Biochemist: The target is a DnaJ-class molecular chaperone from Thermodesulfobacteriota, possibly just one domain of it.

Target sequence: MSKFDTINRARKTLGLPECASMGHIKANYRELLYRWHPDRCPQDPQKAAEMTRQITEAYKTLMDYCNNYKYCFSEQTVKRHRSPGELWMERFGDDPVWGKKDKNS

Starting binder: SRERRRLERRLRRAQREGTRARRQFASLARVQARLGPEPLRLFQESARDVIGDLDYEIIELEHQISLQ

Modelled complex:
Amino acid sequence: MSKFDTINRARKTLGLPECASMGHIKANYRELLYRWHPDRCPQDPQKAAEMTRQITEAYKTLMDYCNNYKYCFSEQTVKRHRSPGELWMERFGDDPVWGKKDKNS
Amino acid sequence: SRERRRLERRLRRAQREGTRARRQFASLARVQARLGPEPLRLFQESARDVIGDLDYEIIELEHQISLQ
Repeated sequence: MSKFDTINRARKTLGLPECASMGHIKANYRELLYRWHPDRCPQDPQKAAEMTRQITEAYKTLMDYCNNYKYCFSEQTVKRHRSPGELWMERFGDDPVWGKKDKNS
Repeated sequence: SRERRRLERRLRRAQREGTRARRQFASLARVQARLGPEPLRLFQESARDVIGDLDYEIIELEHQISLQ
């Protein structure tokens, strides 16, 4: 199974859109834990336990991806990632001094 | 002040959420323990991550209130 397939399956398990913030990932994980809590699934506690295991594995998969994501701080990349304040920084020419690229992505 | 009281309301809400989350996760951990040590370990790691975020929010709010 490819890395994409693994990540994409975890994303779908947590009910996330293709692009989501760290906060969205955590919020959906908490909601699913609430839904599959044994108090809310008394008729099938084994399924509730298995679902909690599956959503926890999916959550760990996405967190590992996010925690090992390599941010690029190069001048070129940072300039393309524009906010109103970052556009005005370009006009002042005040860029980060140490734009060393990470070798792993 | 008005800002202090607003921050204090947010703090109380965050504290209640943290307490609720801890209780919920304790019961879920017992369920995962019945599946085995690995499901329990994975769940506890994930639960610690979630609880850590809630604790961080509380600490930040306490700091903001102290500056009022």

Structural biologist: All structures here are predicted, and each binding outcome is computed from the modelled interface, not measured.

Biochemist: Does Q32Y make the binder stick better?

Structural biologist: No, predicted binding is far worse. Q32, in the binder's first helix, hydrogen-bonds to the backbone of target A49 and lies against T52 and R53. With tyrosine, no reliable pose emerges; the ring may be too bulky here.

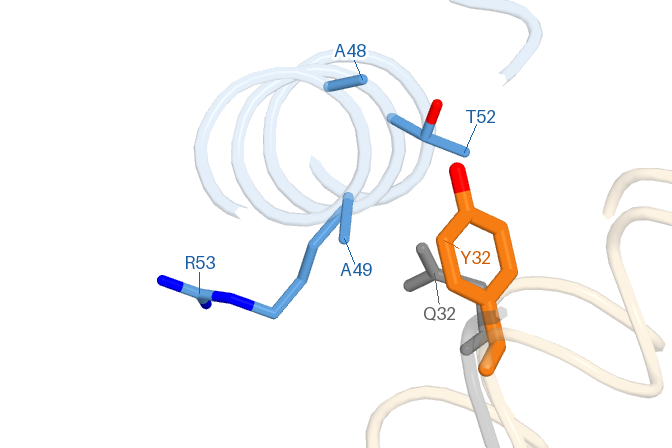
Q32Y overlaid on the parent's pose near target A49, T52 and R53, with the old side chain gray, the new one orange and target residues blue. The close-ups each come from a single predicted structure, whose polar contacts are dashed; the discussion ignores those that don't recur across predictions.

Biochemist: Which way does F25Y/V31L shift affinity?

Structural biologist: Sharply downward, in the prediction. The parent's F25 rests on target L33 and its V31 on target A49. Adding a hydroxyl to one and length to the other leaves the binder's placement uncertain, and either could be responsible.

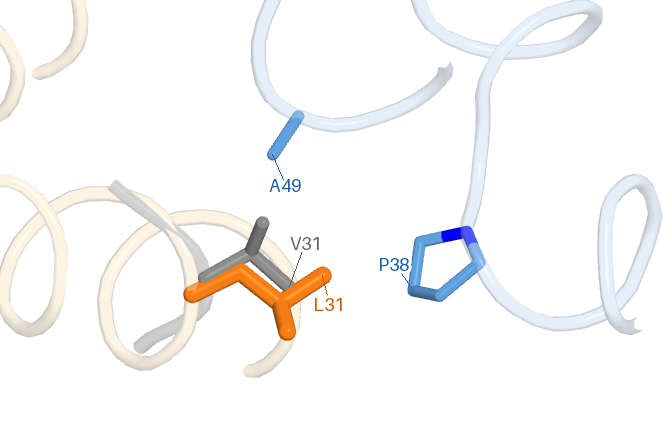
V31L overlaid on the parent's pose near target P38 and A49.

Biochemist: Is V31F/Q32S affinity-enhancing, reducing or neutral?

Structural biologist: Strongly reducing, as modelled, with no dependable pose. Phenylalanine may crowd target A49, while serine is probably too short to replace glutamine's hydrogen bond and packing.

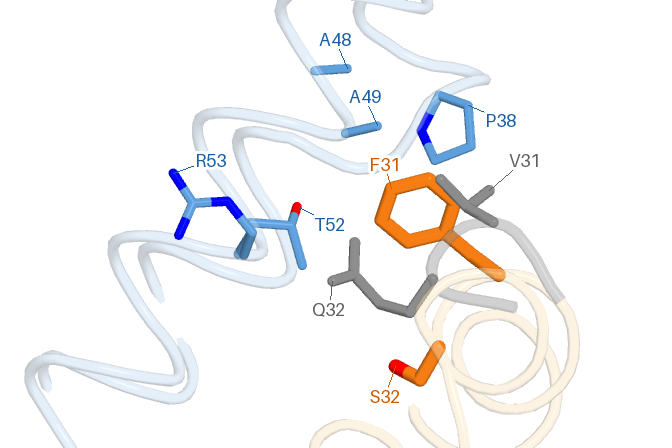
V31F/Q32S near target P38, A49, T52 and R53.

Biochemist: Could L28Y weaken the interaction?

Structural biologist: Yes, a large loss is predicted. Binder L28 nestles against target L33 and H37, whereas the tyrosine design finds no convincing pose. That suggests a spot sized for leucine.

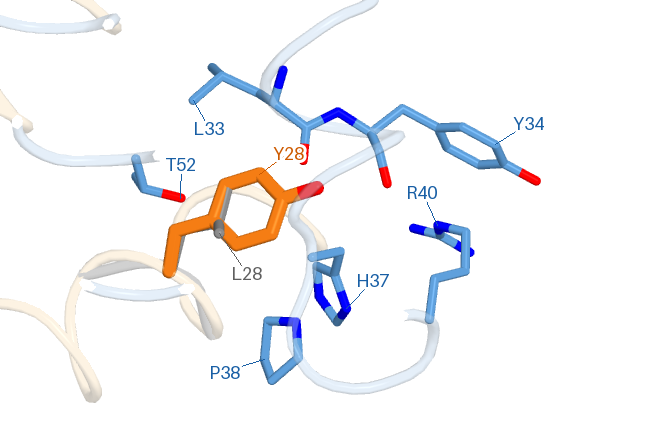
L28Y overlaid on the parent's pose near target L33, H37 and P38.

Biochemist: Does F25A/V31W favour or disfavour binding?

Structural biologist: It is predicted to disfavour it heavily, and the pose becomes unreliable. Alanine removes the ring covering target L33, and tryptophan adds bulk beside target A49. Their effects cannot be separated.

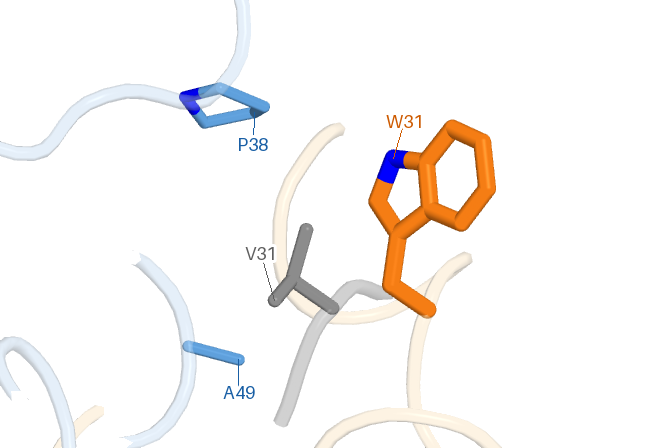
V31W overlaid on the parent's pose near target P38 and A49.

Biochemist: Does L35I improve binding?

Structural biologist: No, computed binding falls steeply. Binder L35 touches target A49 and R53, and its isomer yields no trustworthy pose. Branching nearer the backbone may suit the helix or this surface poorly.

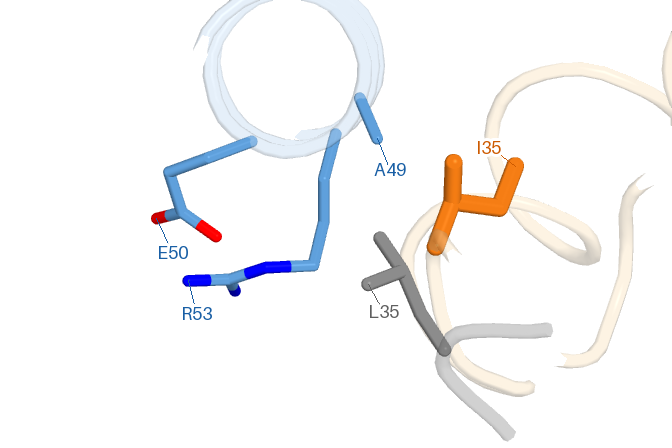
L35I overlaid on the parent's pose near target A49 and R53.

Biochemist: Where does F43L/E45W move affinity?

Structural biologist: Upward, by prediction, so it becomes the parent. In the binder's second helix, F43 packs against target L33, T52 and T56, while leucine only grazes Y29, T52 and T56. W45 trades a salt bridge to target K60 for packing across Y59, K60 and M63. Binder S46 also gains a hydrogen bond to target Y29. Tryptophan's broad nonpolar contact plausibly helps, though neither mutation is tested alone.

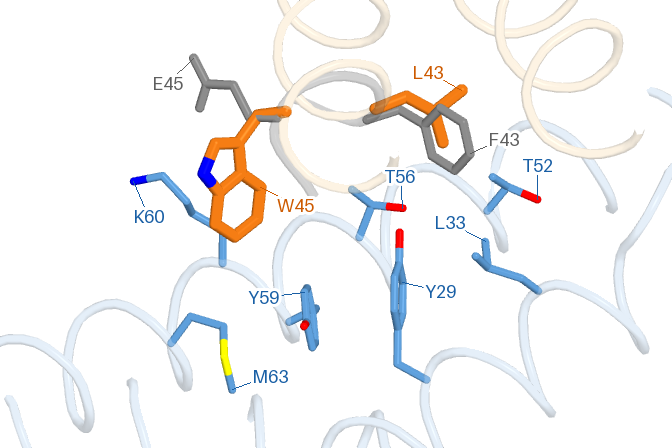
F43L/E45W among target L33, T52, T56, Y59, K60 and M63.

Biochemist: How would you categorise P39V?

Structural biologist: As affinity-enhancing in the model, and it is kept. Both residues lean on target R53, so the benefit may be indirect, perhaps from freeing proline's constrained backbone. Binder Q24 gains hydrogen bonds to target R30, and the S27 backbone gains one to target H37, although V31 and Q32 lose contacts with target A49.

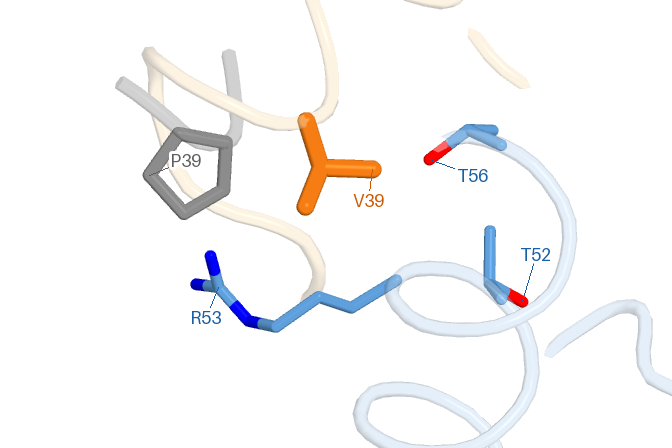
P39V beside target T52, R53 and T56.

Biochemist: Might V50I weaken binding?

Structural biologist: Unlikely; it is predicted to strengthen it, and joins the parent. Isoleucine meets the same target residues, K26, Y29 and R30. Its extra carbon probably fills the space between the ring and the long side chains better.

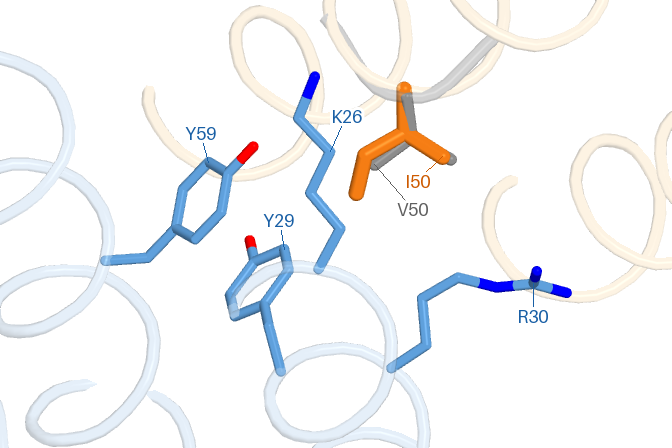
V50I near target K26, Y29 and R30, with the old binder overlaid on the new pose.

Biochemist: Is D53N favourable or unfavourable?

Structural biologist: Neither; predicted binding is about the same, and the parent stands. Binder D53 forms a salt bridge with target K26, which neutral asparagine hardly reaches. That charge pair seems dispensable.

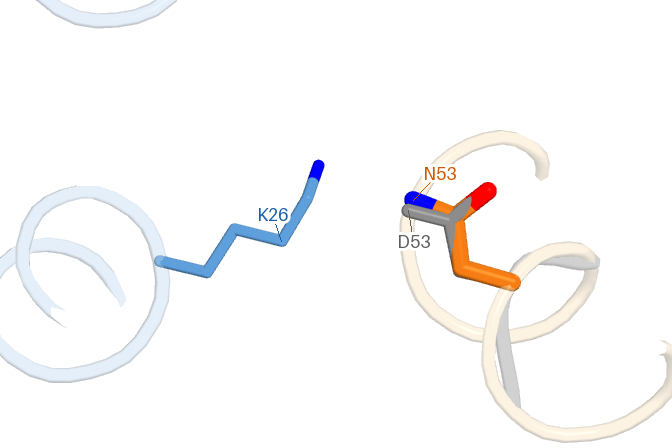
D53N beside target K26, with the old binder overlaid on the new pose.

Biochemist: Does L42F/E62R give a tighter binder?

Structural biologist: No, it is expected to bind far worse. Binder L42 lies against target T56, E57 and K60. Phenylalanine swaps E57 for Y59, and binder W45 loses target K60, so the rings may compete for room. Position 62 makes no lasting contact either way, but its charge reversal could still matter.

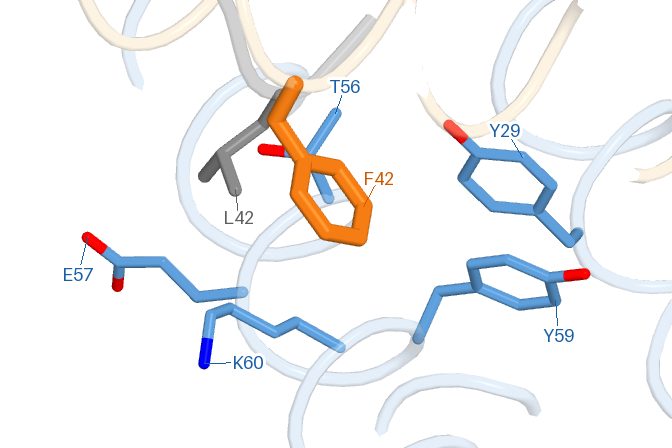
L42F among target T56, E57, Y59 and K60.

Biochemist: In which direction does A21L/D53H take affinity?

Structural biologist: Downward, as computed. Leucine settles onto target R30, which alanine only brushes, and histidine touches target K26 without the salt bridge. The pose shifts and binder Q24 loses a hydrogen bond to R30. Since D53N is tolerated, lost charge alone is an unlikely explanation.

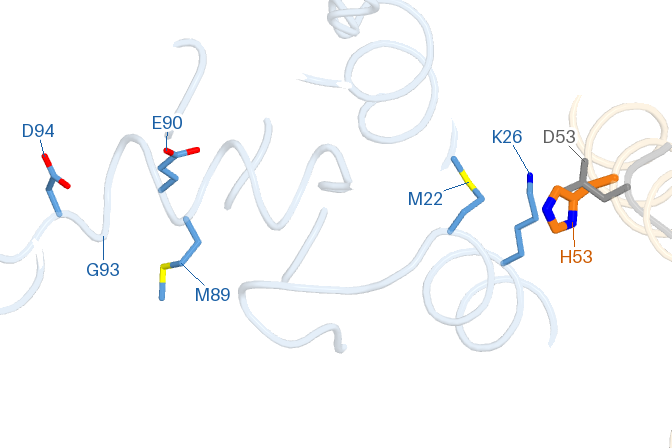
D53H near target M22, K26 and E90.

Biochemist: Which category fits F25W/D53S?

Structural biologist: Strongly affinity-reducing, by prediction. Tryptophan reaches target Y29 as well as L33, and serine replaces the salt bridge to target K26 with a hydrogen bond. However, binder L28 loses target L33, and Q24 loses a hydrogen bond to target R30. The larger ring may be displacing its neighbours.

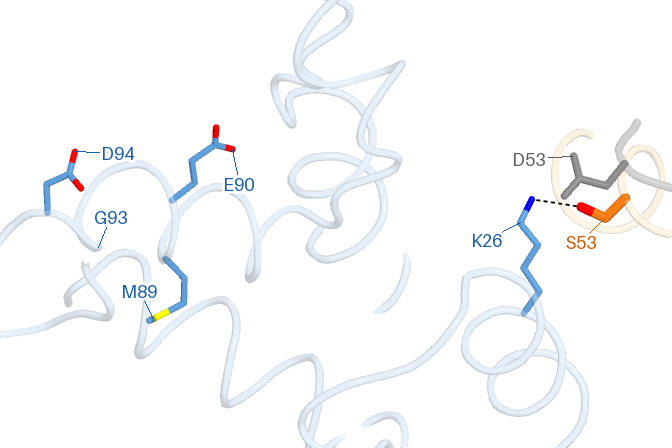
D53S near target K26, M89 and E90.

Biochemist: Could V31A/S46A loosen the complex?

Structural biologist: Unlikely; the model predicts stronger binding, making this the parent. Position 31 gives up target H37 but keeps P38. Position 46 loses its hydrogen bond to target Y29 yet still sits against Y29 and Y59, while binder V39 and L43 pick up target T52. Small side chains may let the helices seat better, though the credit cannot be divided.

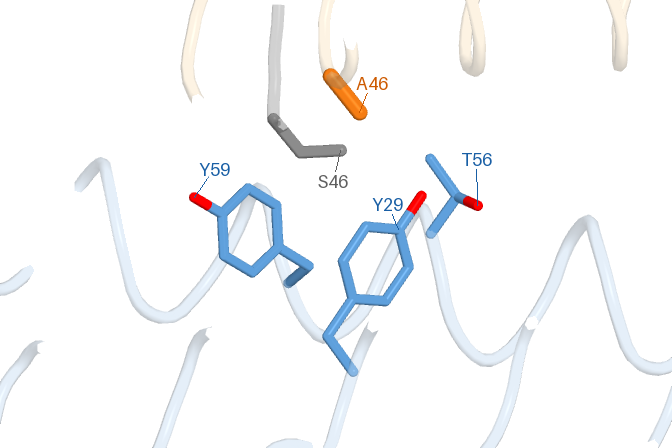
S46A beside target Y29, T56 and Y59.

Biochemist: Does A21Q/A46L help or hinder binding?

Structural biologist: It hinders predicted binding severely, leaving no credible pose. Binder A21 only skims target R30, but A46 is tucked against target Y29 and Y59. I suspect leucine cannot fit there, without ruling out the glutamine.

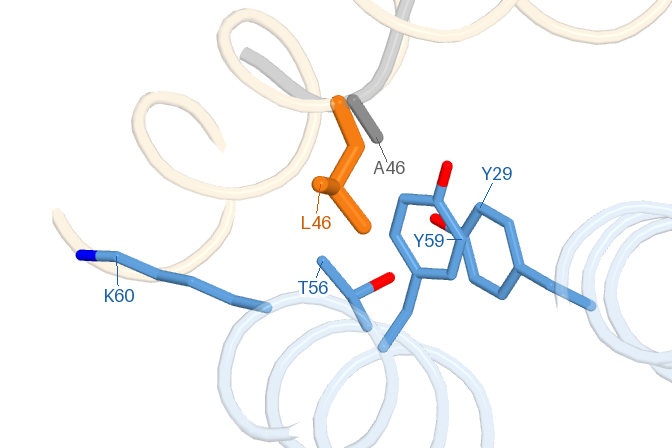
A46L near target Y29, T56 and Y59.

Biochemist: Does the binder hold on better with Q24M/S27A?

Structural biologist: No, modelled binding is far worse. Q24 hydrogen-bonds to the side chain and backbone of target R30, and S27 to target H37. Those bonds give way to packing, methionine on target L33, Y34 and H37, alanine on H37. Binder R34 and L35 also lose target P38. Even a new salt bridge from binder R20 to target E31 apparently cannot compensate.

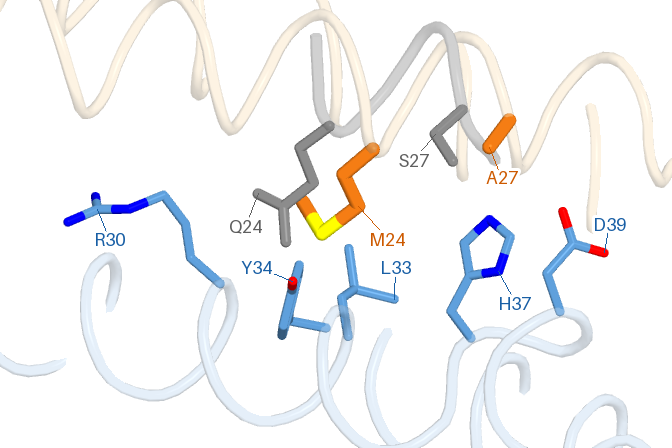
Q24M/S27A near target R30, L33, Y34 and H37.

Biochemist: What shift do you expect from A31R/L35M?

Structural biologist: A drop in predicted affinity. Arginine keeps the contact with target P38 and adds a salt bridge to D39, but binder R34 loses both, so R31 seems merely to take its place. The S27 backbone also loses its hydrogen bond to target H37. Methionine retains leucine's contacts with target P38, A49 and T52, though it may still contribute.

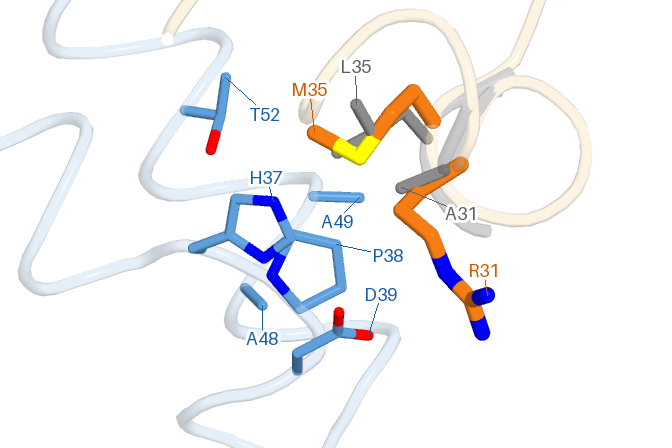
A31R/L35M near target P38, D39, A49 and T52.

Biochemist: How do you classify I50H?

Structural biologist: As strongly affinity-reducing in the prediction, with no reliable pose. Binder I50 fits against target Y29, R30 and Y59. A flat, polar ring probably suits that space less well than valine or isoleucine.

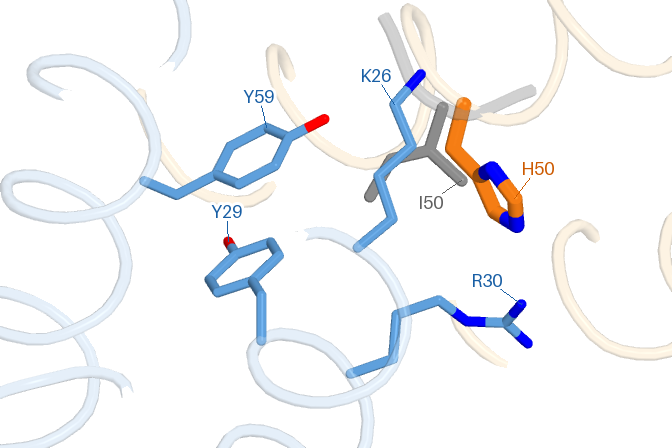
I50H overlaid on the parent's pose near target Y29, R30 and Y59.

Biochemist: Could L43I weaken the interaction?

Structural biologist: Unlikely; predicted binding stays similar, and the parent is retained. Isoleucine keeps target T52 but loses L33, a contact that seems to matter little from this position.

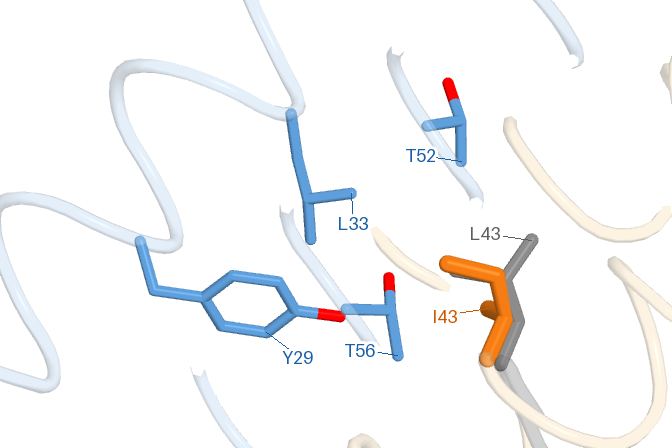
L43I near target L33, T52 and T56.

Biochemist: Which design is best overall?

Structural biologist: The one carrying V31A/P39V/F43L/E45W/S46A/V50I. It is predicted to bind far better than the start, with a confidently modelled interface.

Final binder: SRERRRLERRLRRAQREGTRARRQFASLARAQARLGPEVLRLLQWAARDIIGDLDYEIIELEHQISLQ

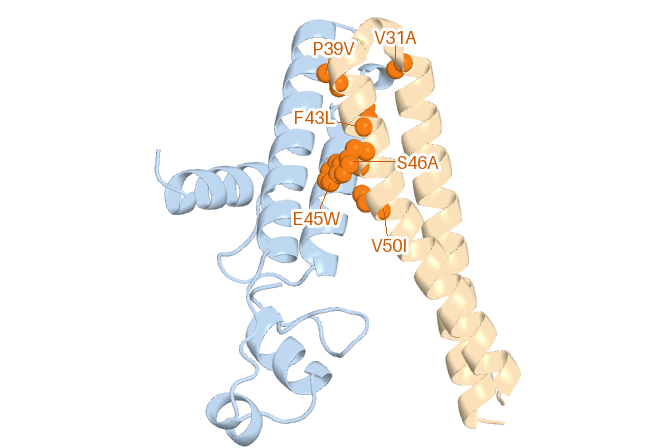
The final complex, with the target pale blue, the binder pale orange and side chains that differ from the start as orange spheres.

Biochemist: What does this target want from a binder?

Structural biologist: On the binder's first helix, the predictions favour hydrogen-bonding Q24 and S27 facing target R30 and H37, with F25 and L28 covering target L33. They favour a small residue at 31 and leucine at 35 beside target P38, leaving binder R34 to pair with target D39.

On the second helix, they favour aliphatic residues at 39, 42 and 43 along target T52, R53 and T56, and tryptophan at 45 across target Y59, K60 and M63. Alanine at 46 and isoleucine at 50 suit target Y29 and Y59. Binder D49 and D53 pair with target K26, though D53's charge looks optional.

They argue against tyrosine at 28 or 32, isoleucine at 35 and histidine at 50. From paired mutations, and so less firmly, they also discourage extra bulk at 25, 31, 42 and 46, and trading the hydrogen bonds at 24 and 27 for nonpolar contact.